User: The target is a Bacillus CDI immunity protein domain-containing protein: MIELINVNDLITPEHLPIKNLLDSSLMCNSFKWVLENVSDGNGCGLDYSGGFTFWSDLDDYDKAFYEEEFTGVEVDYRDSQVVIDYETIYKYFQIAVSNYLKTSPNEKEGVYQLLSKMKEAFGL

The starting nanobody is: EVQLVESGGGLVQPGGSLRLSCAASGRSFSIYDMAWYRQAPGKGRELVAGIRRTGIIHYADSVKGRFTISRDNAKNTLYLQMNSLRPEDTAVYYCVARLYFPGKNYPDPDEPLDYWGQGTLVTVSS

Where does it sit?

Model: It covers an acidic surface, including target D59, D62, E74 and D76, interspersed with aromatic Y48, Y61, F65 and Y66. Numbering is sequential along each chain. All structures and binding outcomes here are computed, not measured.

User: Take that nanobody as the reference, the best design so far. What does G50F+P102N do? Binder G50 grazes target F65, while P102 rests against target C44, G45 and G51.

Model: Predicted affinity falls. No reliable pose emerges to explain why.

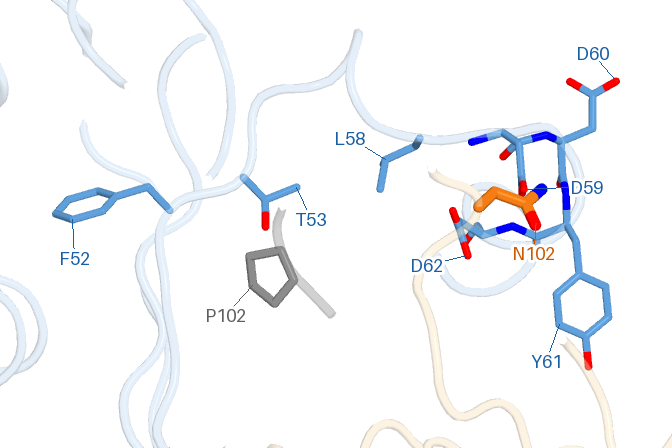
P102N overlaid on the reference pose near target T53 and L58, with the old side chain gray, the new orange and target residues blue. Only one of the repeated predictions is pictured each time, with dashes for its possible hydrogen bonds; the text counts only contacts that most of the models share.

User: And R52Y+R98K? Binder R52 forms a salt bridge with target E74, and R98 with target D59 and D62.

Model: This step scores below the reference. Its geometry is uncertain, but tyrosine lacks arginine's charge, and lysine may span two carboxylates less well.

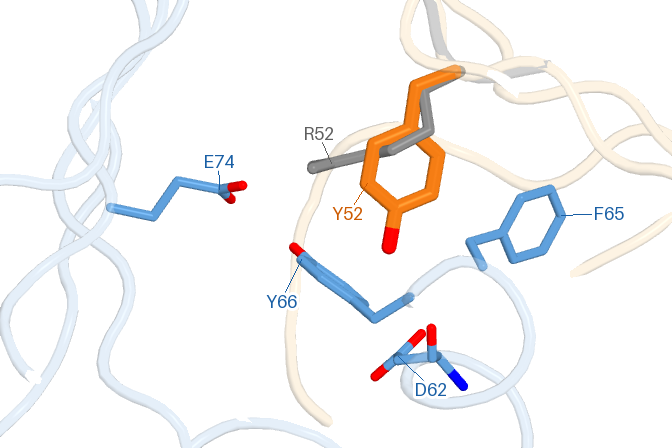
R52Y overlaid on the reference pose near target Y66 and E74.

User: What about R53G+K104F? Binder R53 pairs with target D76, and K104 with target D59 and D62.

Model: The predicted loss is large. There is no dependable pose, though removing positive charges that face acids is a plausible cause.

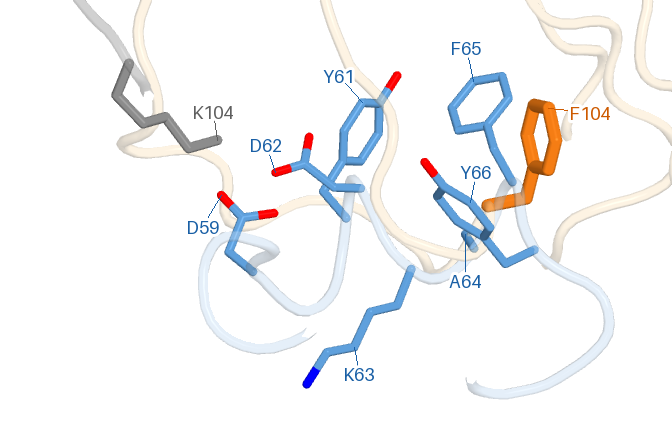
K104F overlaid on the reference pose near target D59 and D62.

User: I31T+R98S replaces binder I31, against target Y48, and the salt-bridging R98. What happens?

Model: The modelled interaction gets weaker. Placement is doubtful, so lost packing and lost charge both remain possible causes.

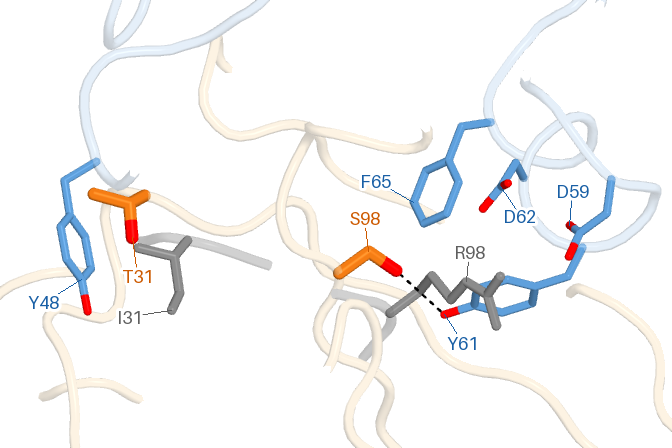
I31T+R98S with target Y48, D59 and D62.

User: How about R52W+R98T? Both binder arginines touch target F65 as well as their acidic partners.

Model: Predicted binding is reduced. The pose is unresolved, but neither replacement can form a salt bridge.

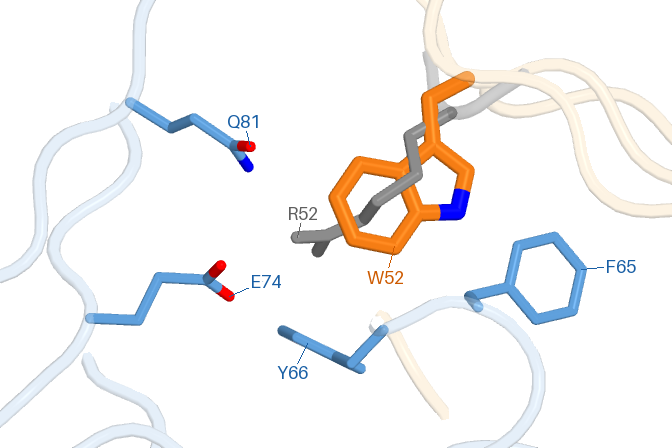
R52W with target F65, Y66 and E74.

User: And I51L+R98Y? Binder I51 only brushes target F65, whereas R98 lies against target Y61 and F65.

Model: Predicted affinity falls sharply, without a trustworthy pose. An aromatic ring may be a poor substitute for R98's charge, although I51L could contribute.

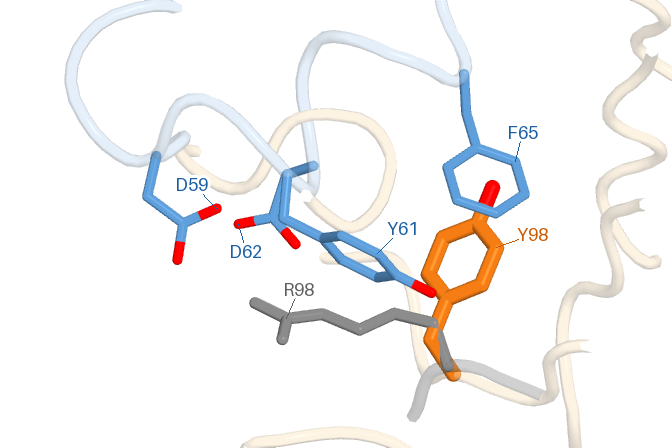
R98Y overlaid on the reference pose near target D59, Y61 and D62.

User: What does H58F+P102D do? Binder H58 touches target E67, and P102 shares a backbone hydrogen bond with target G45.

Model: Predicted binding is about unchanged, so the reference stays. In a shifted pose, binder F58 meets target A64 and F65, while D102 approaches target D59. New packing may offset that repulsion.

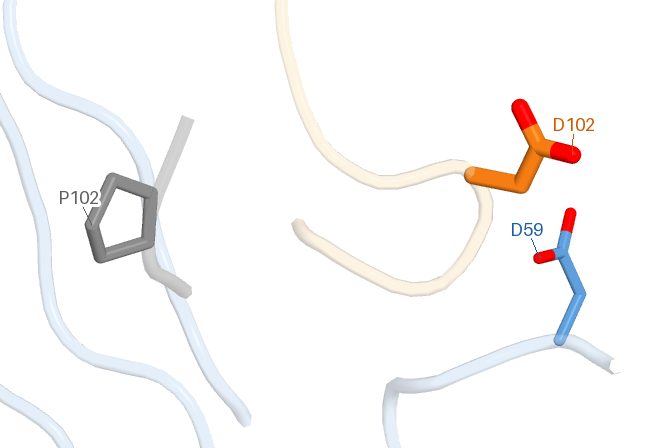
P102D near target D59, with the old binder overlaid on the new pose.

User: And G50S+P107S? Binder G50 skims target F65, and P107 leans on target Y48.

Model: It scores about level and is not kept. The binder shifts, with S50 hydrogen-bonding to the target backbone at A64, and S107 at G45 and D47. Contacts lost with target E67, D79 and Q81 may cancel the benefit.

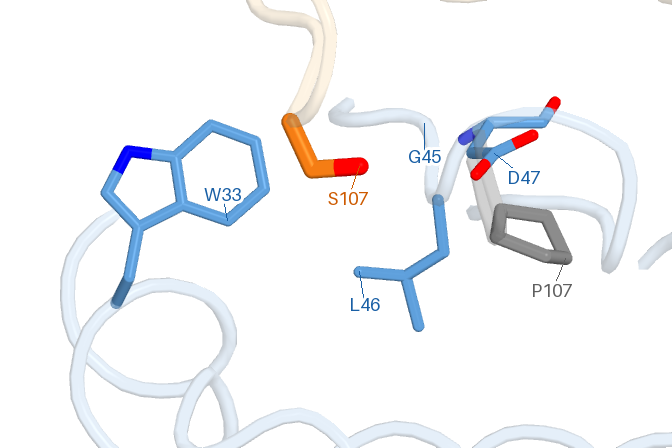
P107S near target W33, G45 and D47, with the old binder overlaid on the new pose.

User: What about Y100R+P102A in CDR3? Binder Y100 touches target T53, L58 and D62, and P102 sits against target C44, G45 and G51.

Model: A large predicted gain makes this the new reference. The pose shifts, and binder R100 pairs with target E74 and hydrogen-bonds to Y66. Binder A102 has no stable contact, but F101 now reaches target C44, G50 and G51. Arginine probably suits the acidic surface, and removing proline may let the loop resettle, though neither change is isolated.

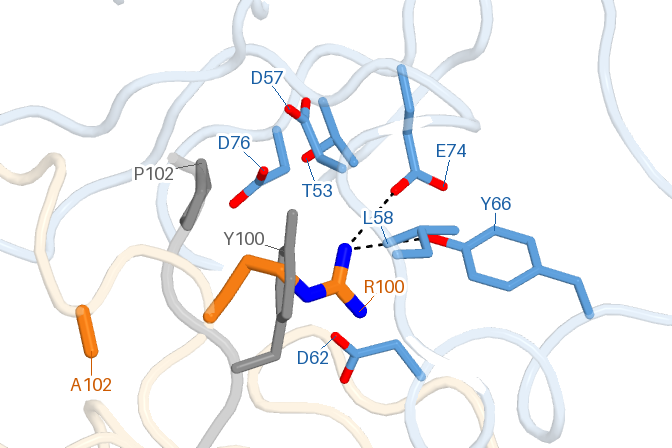
Y100R+P102A with target T53, D62, Y66 and E74.

User: And I56L+L113K? Binder I56 contacts target Q81, while L113 hardly reaches target D59.

Model: Predicted affinity rises, and both changes join the reference. Binder L56 keeps the Q81 contact, K113 pairs with target D62, and K104 gains a salt bridge to target D57. The added charge seems the likelier contributor.

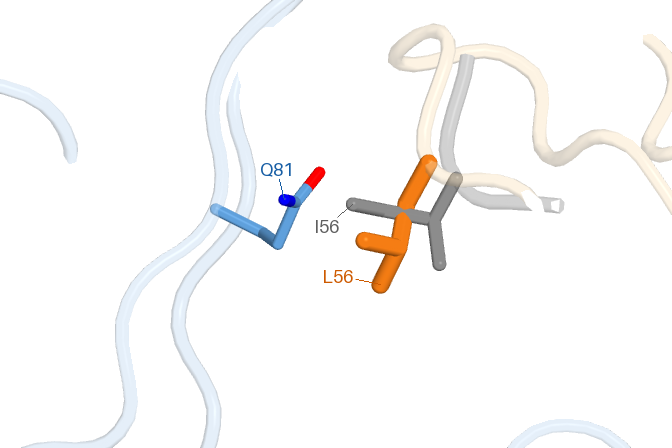
I56L beside target Q81.

User: How does R52S+E111M fare? Binder R52 engages target F65, Y66 and E74, and E111 grazes target Y48.

Model: It scores far below the reference. Binder S52 retains only F65, while M111 lies against target Y48. That packing apparently cannot replace arginine's salt bridge and hydrogen bond.

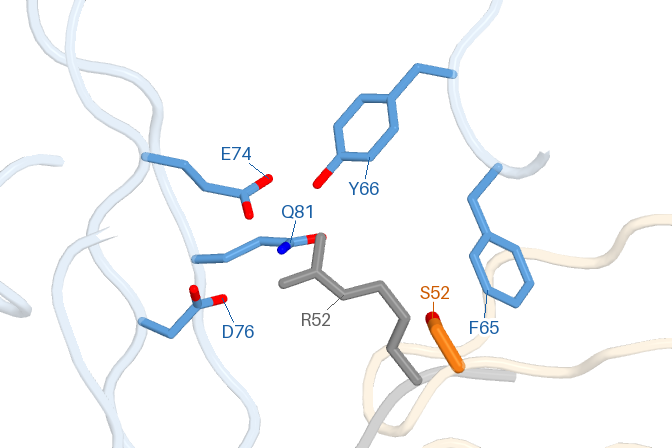
R52S with target F65, Y66 and E74.

User: And K104G+P109A? Binder K104 pairs with target D57 and bonds to the G45 backbone, while P109 rests on target Y48.

Model: The modelled interaction gets weaker. Neither new residue holds a steady contact, and binder N105 loses hydrogen bonds to the target backbone at L46 and D47. Both changes may loosen CDR3.

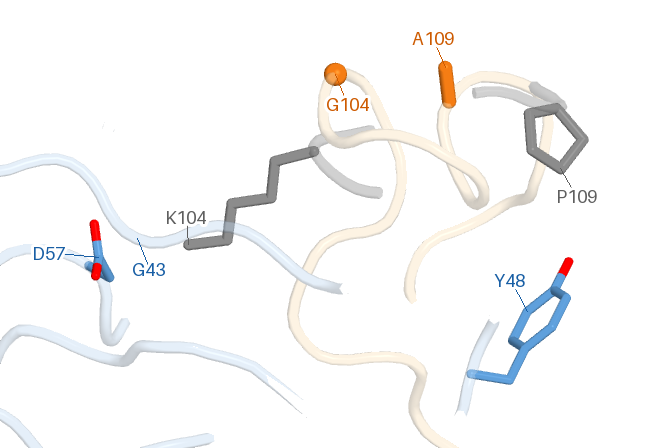
K104G+P109A with target G43, Y48 and D57.

User: What of R98K+R100E? Binder R98 bridges target D59 and D62, and R100 now bridges target D62 and E74.

Model: Predicted binding is greatly reduced. The binder moves, K98 keeps only the D62 salt bridge, and E100 merely brushes target G45. Reversing a charge among acids is probably costly, though R98K may share responsibility.

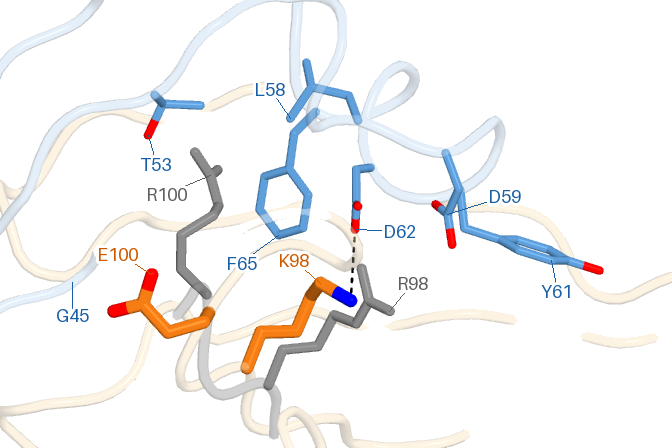
R98K+R100E with target G45, D59 and D62.

User: And H58W+R100S? Binder H58 now contacts target A64 and F65, and R100 hydrogen-bonds to target Y66 alongside its salt bridges.

Model: Predicted affinity falls steeply. Despite a shifted pose, binder W58 preserves histidine's contacts, whereas S100 has no lasting partner and R53 loses target D76. This points toward the missing arginine.

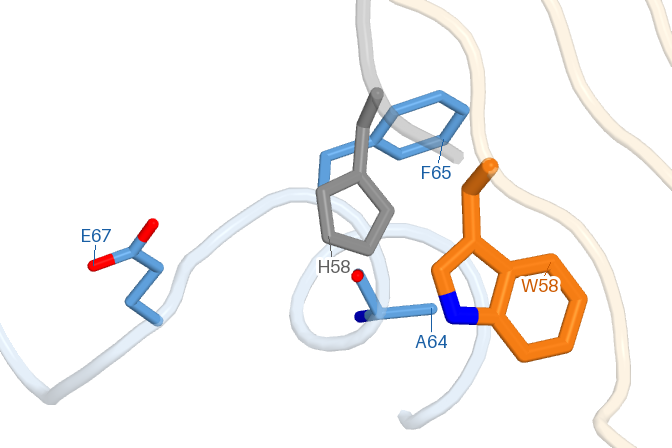
H58W with target A64, F65 and E67.

User: What about L56I+P109L? Binder L56 touches target Q81, and P109 target Y48.

Model: Predicted binding is essentially unchanged, and the reference stands. Both contacts persist, and binder L109 adds a backbone hydrogen bond to target Y48. This apparent tolerance at 56 hints that L113K drove the earlier predicted gain.

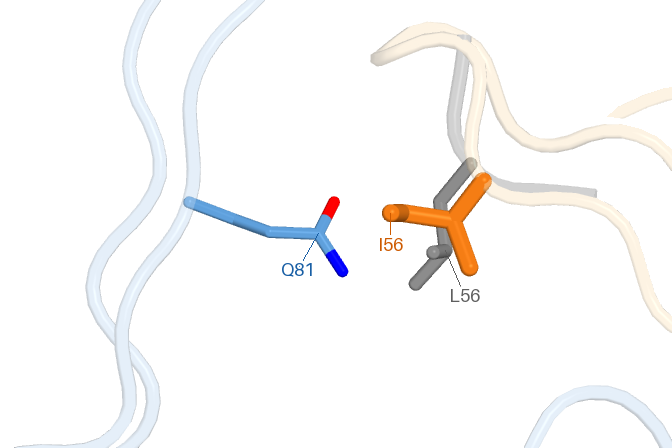
L56I beside target Q81.

User: And T54Q+R98S? Binder T54 fits against target D79, S80 and Q81, while R98 holds target D59 and D62.

Model: This step brings a large predicted loss. In an altered pose, binder Q54 touches only Q81, without threonine's hydrogen bond, and S98 makes no stable contact. Both changes plausibly matter.

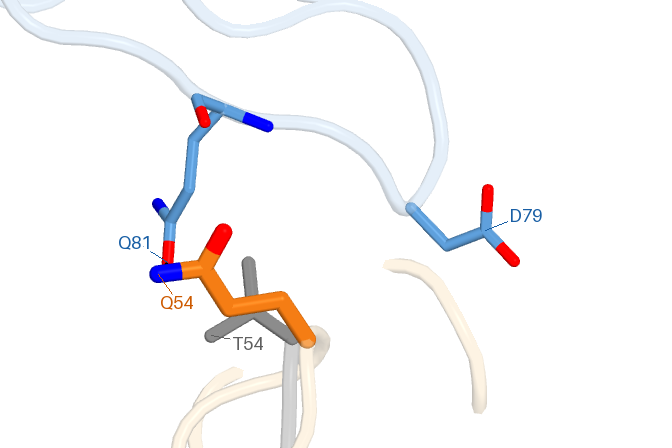
T54Q near target D79 and Q81, with the old binder overlaid on the new pose.

User: How about R100Y+A102P? Binder R100 engages target D62, Y66 and E74, and A102 skims target Y48.

Model: The modelled interaction gets much weaker. Binder Y100 hydrogen-bonds to the backbone of target G50, and P102 meets target T53 and D57. These contacts seemingly cannot compensate for R100's salt bridges.

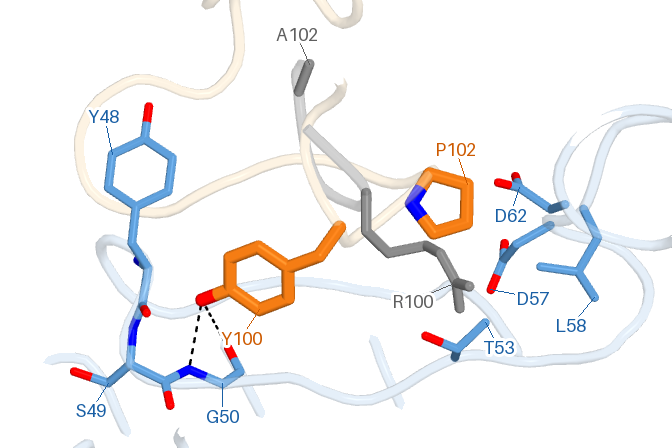
R100Y+A102P with target G50, T53, D57 and D62.

User: Which design comes out best, and what does this target want?

Model: Y100R+P102A+I56L+L113K scores far above the start, with a moderately confident predicted interface: EVQLVESGGGLVQPGGSLRLSCAASGRSFSIYDMAWYRQAPGKGRELVAGIRRTGLIHYADSVKGRFTISRDNAKNTLYLQMNSLRPEDTAVYYCVARLRFAGKNYPDPDEPKDYWGQGTLVTVSS

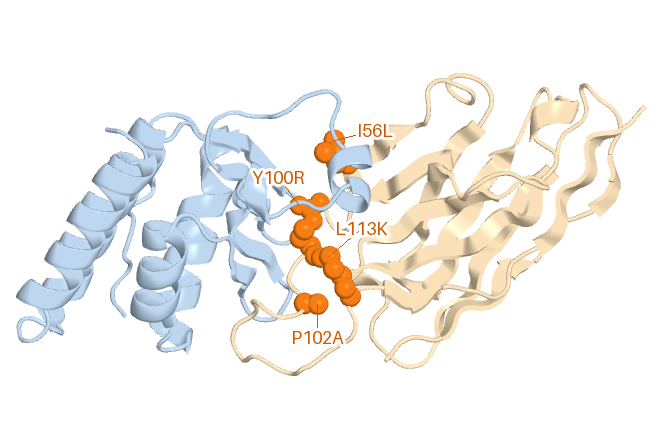
The final complex, with the target pale blue, the binder pale orange and side chains differing from the start as orange spheres.

The predictions favor long, positive binder side chains facing the target's acids: R52 at E74, R53 at D76, R98 at D59 and D62, R100 at D62 and E74, K104 at D57, and K113 at D62. Around these, they favor binder A102 together with R100, aromatic F101 against the target's glycine-rich strands, and small, polar T54 beside target Q81. Binder positions 56 and 109 appear to tolerate the hydrophobic alternatives tried.

They disfavor replacing the interface arginines with neutral or acidic residues, and both steps with lysine at 98 also bring predicted losses. Because changes come in pairs, each single-position preference remains an inference.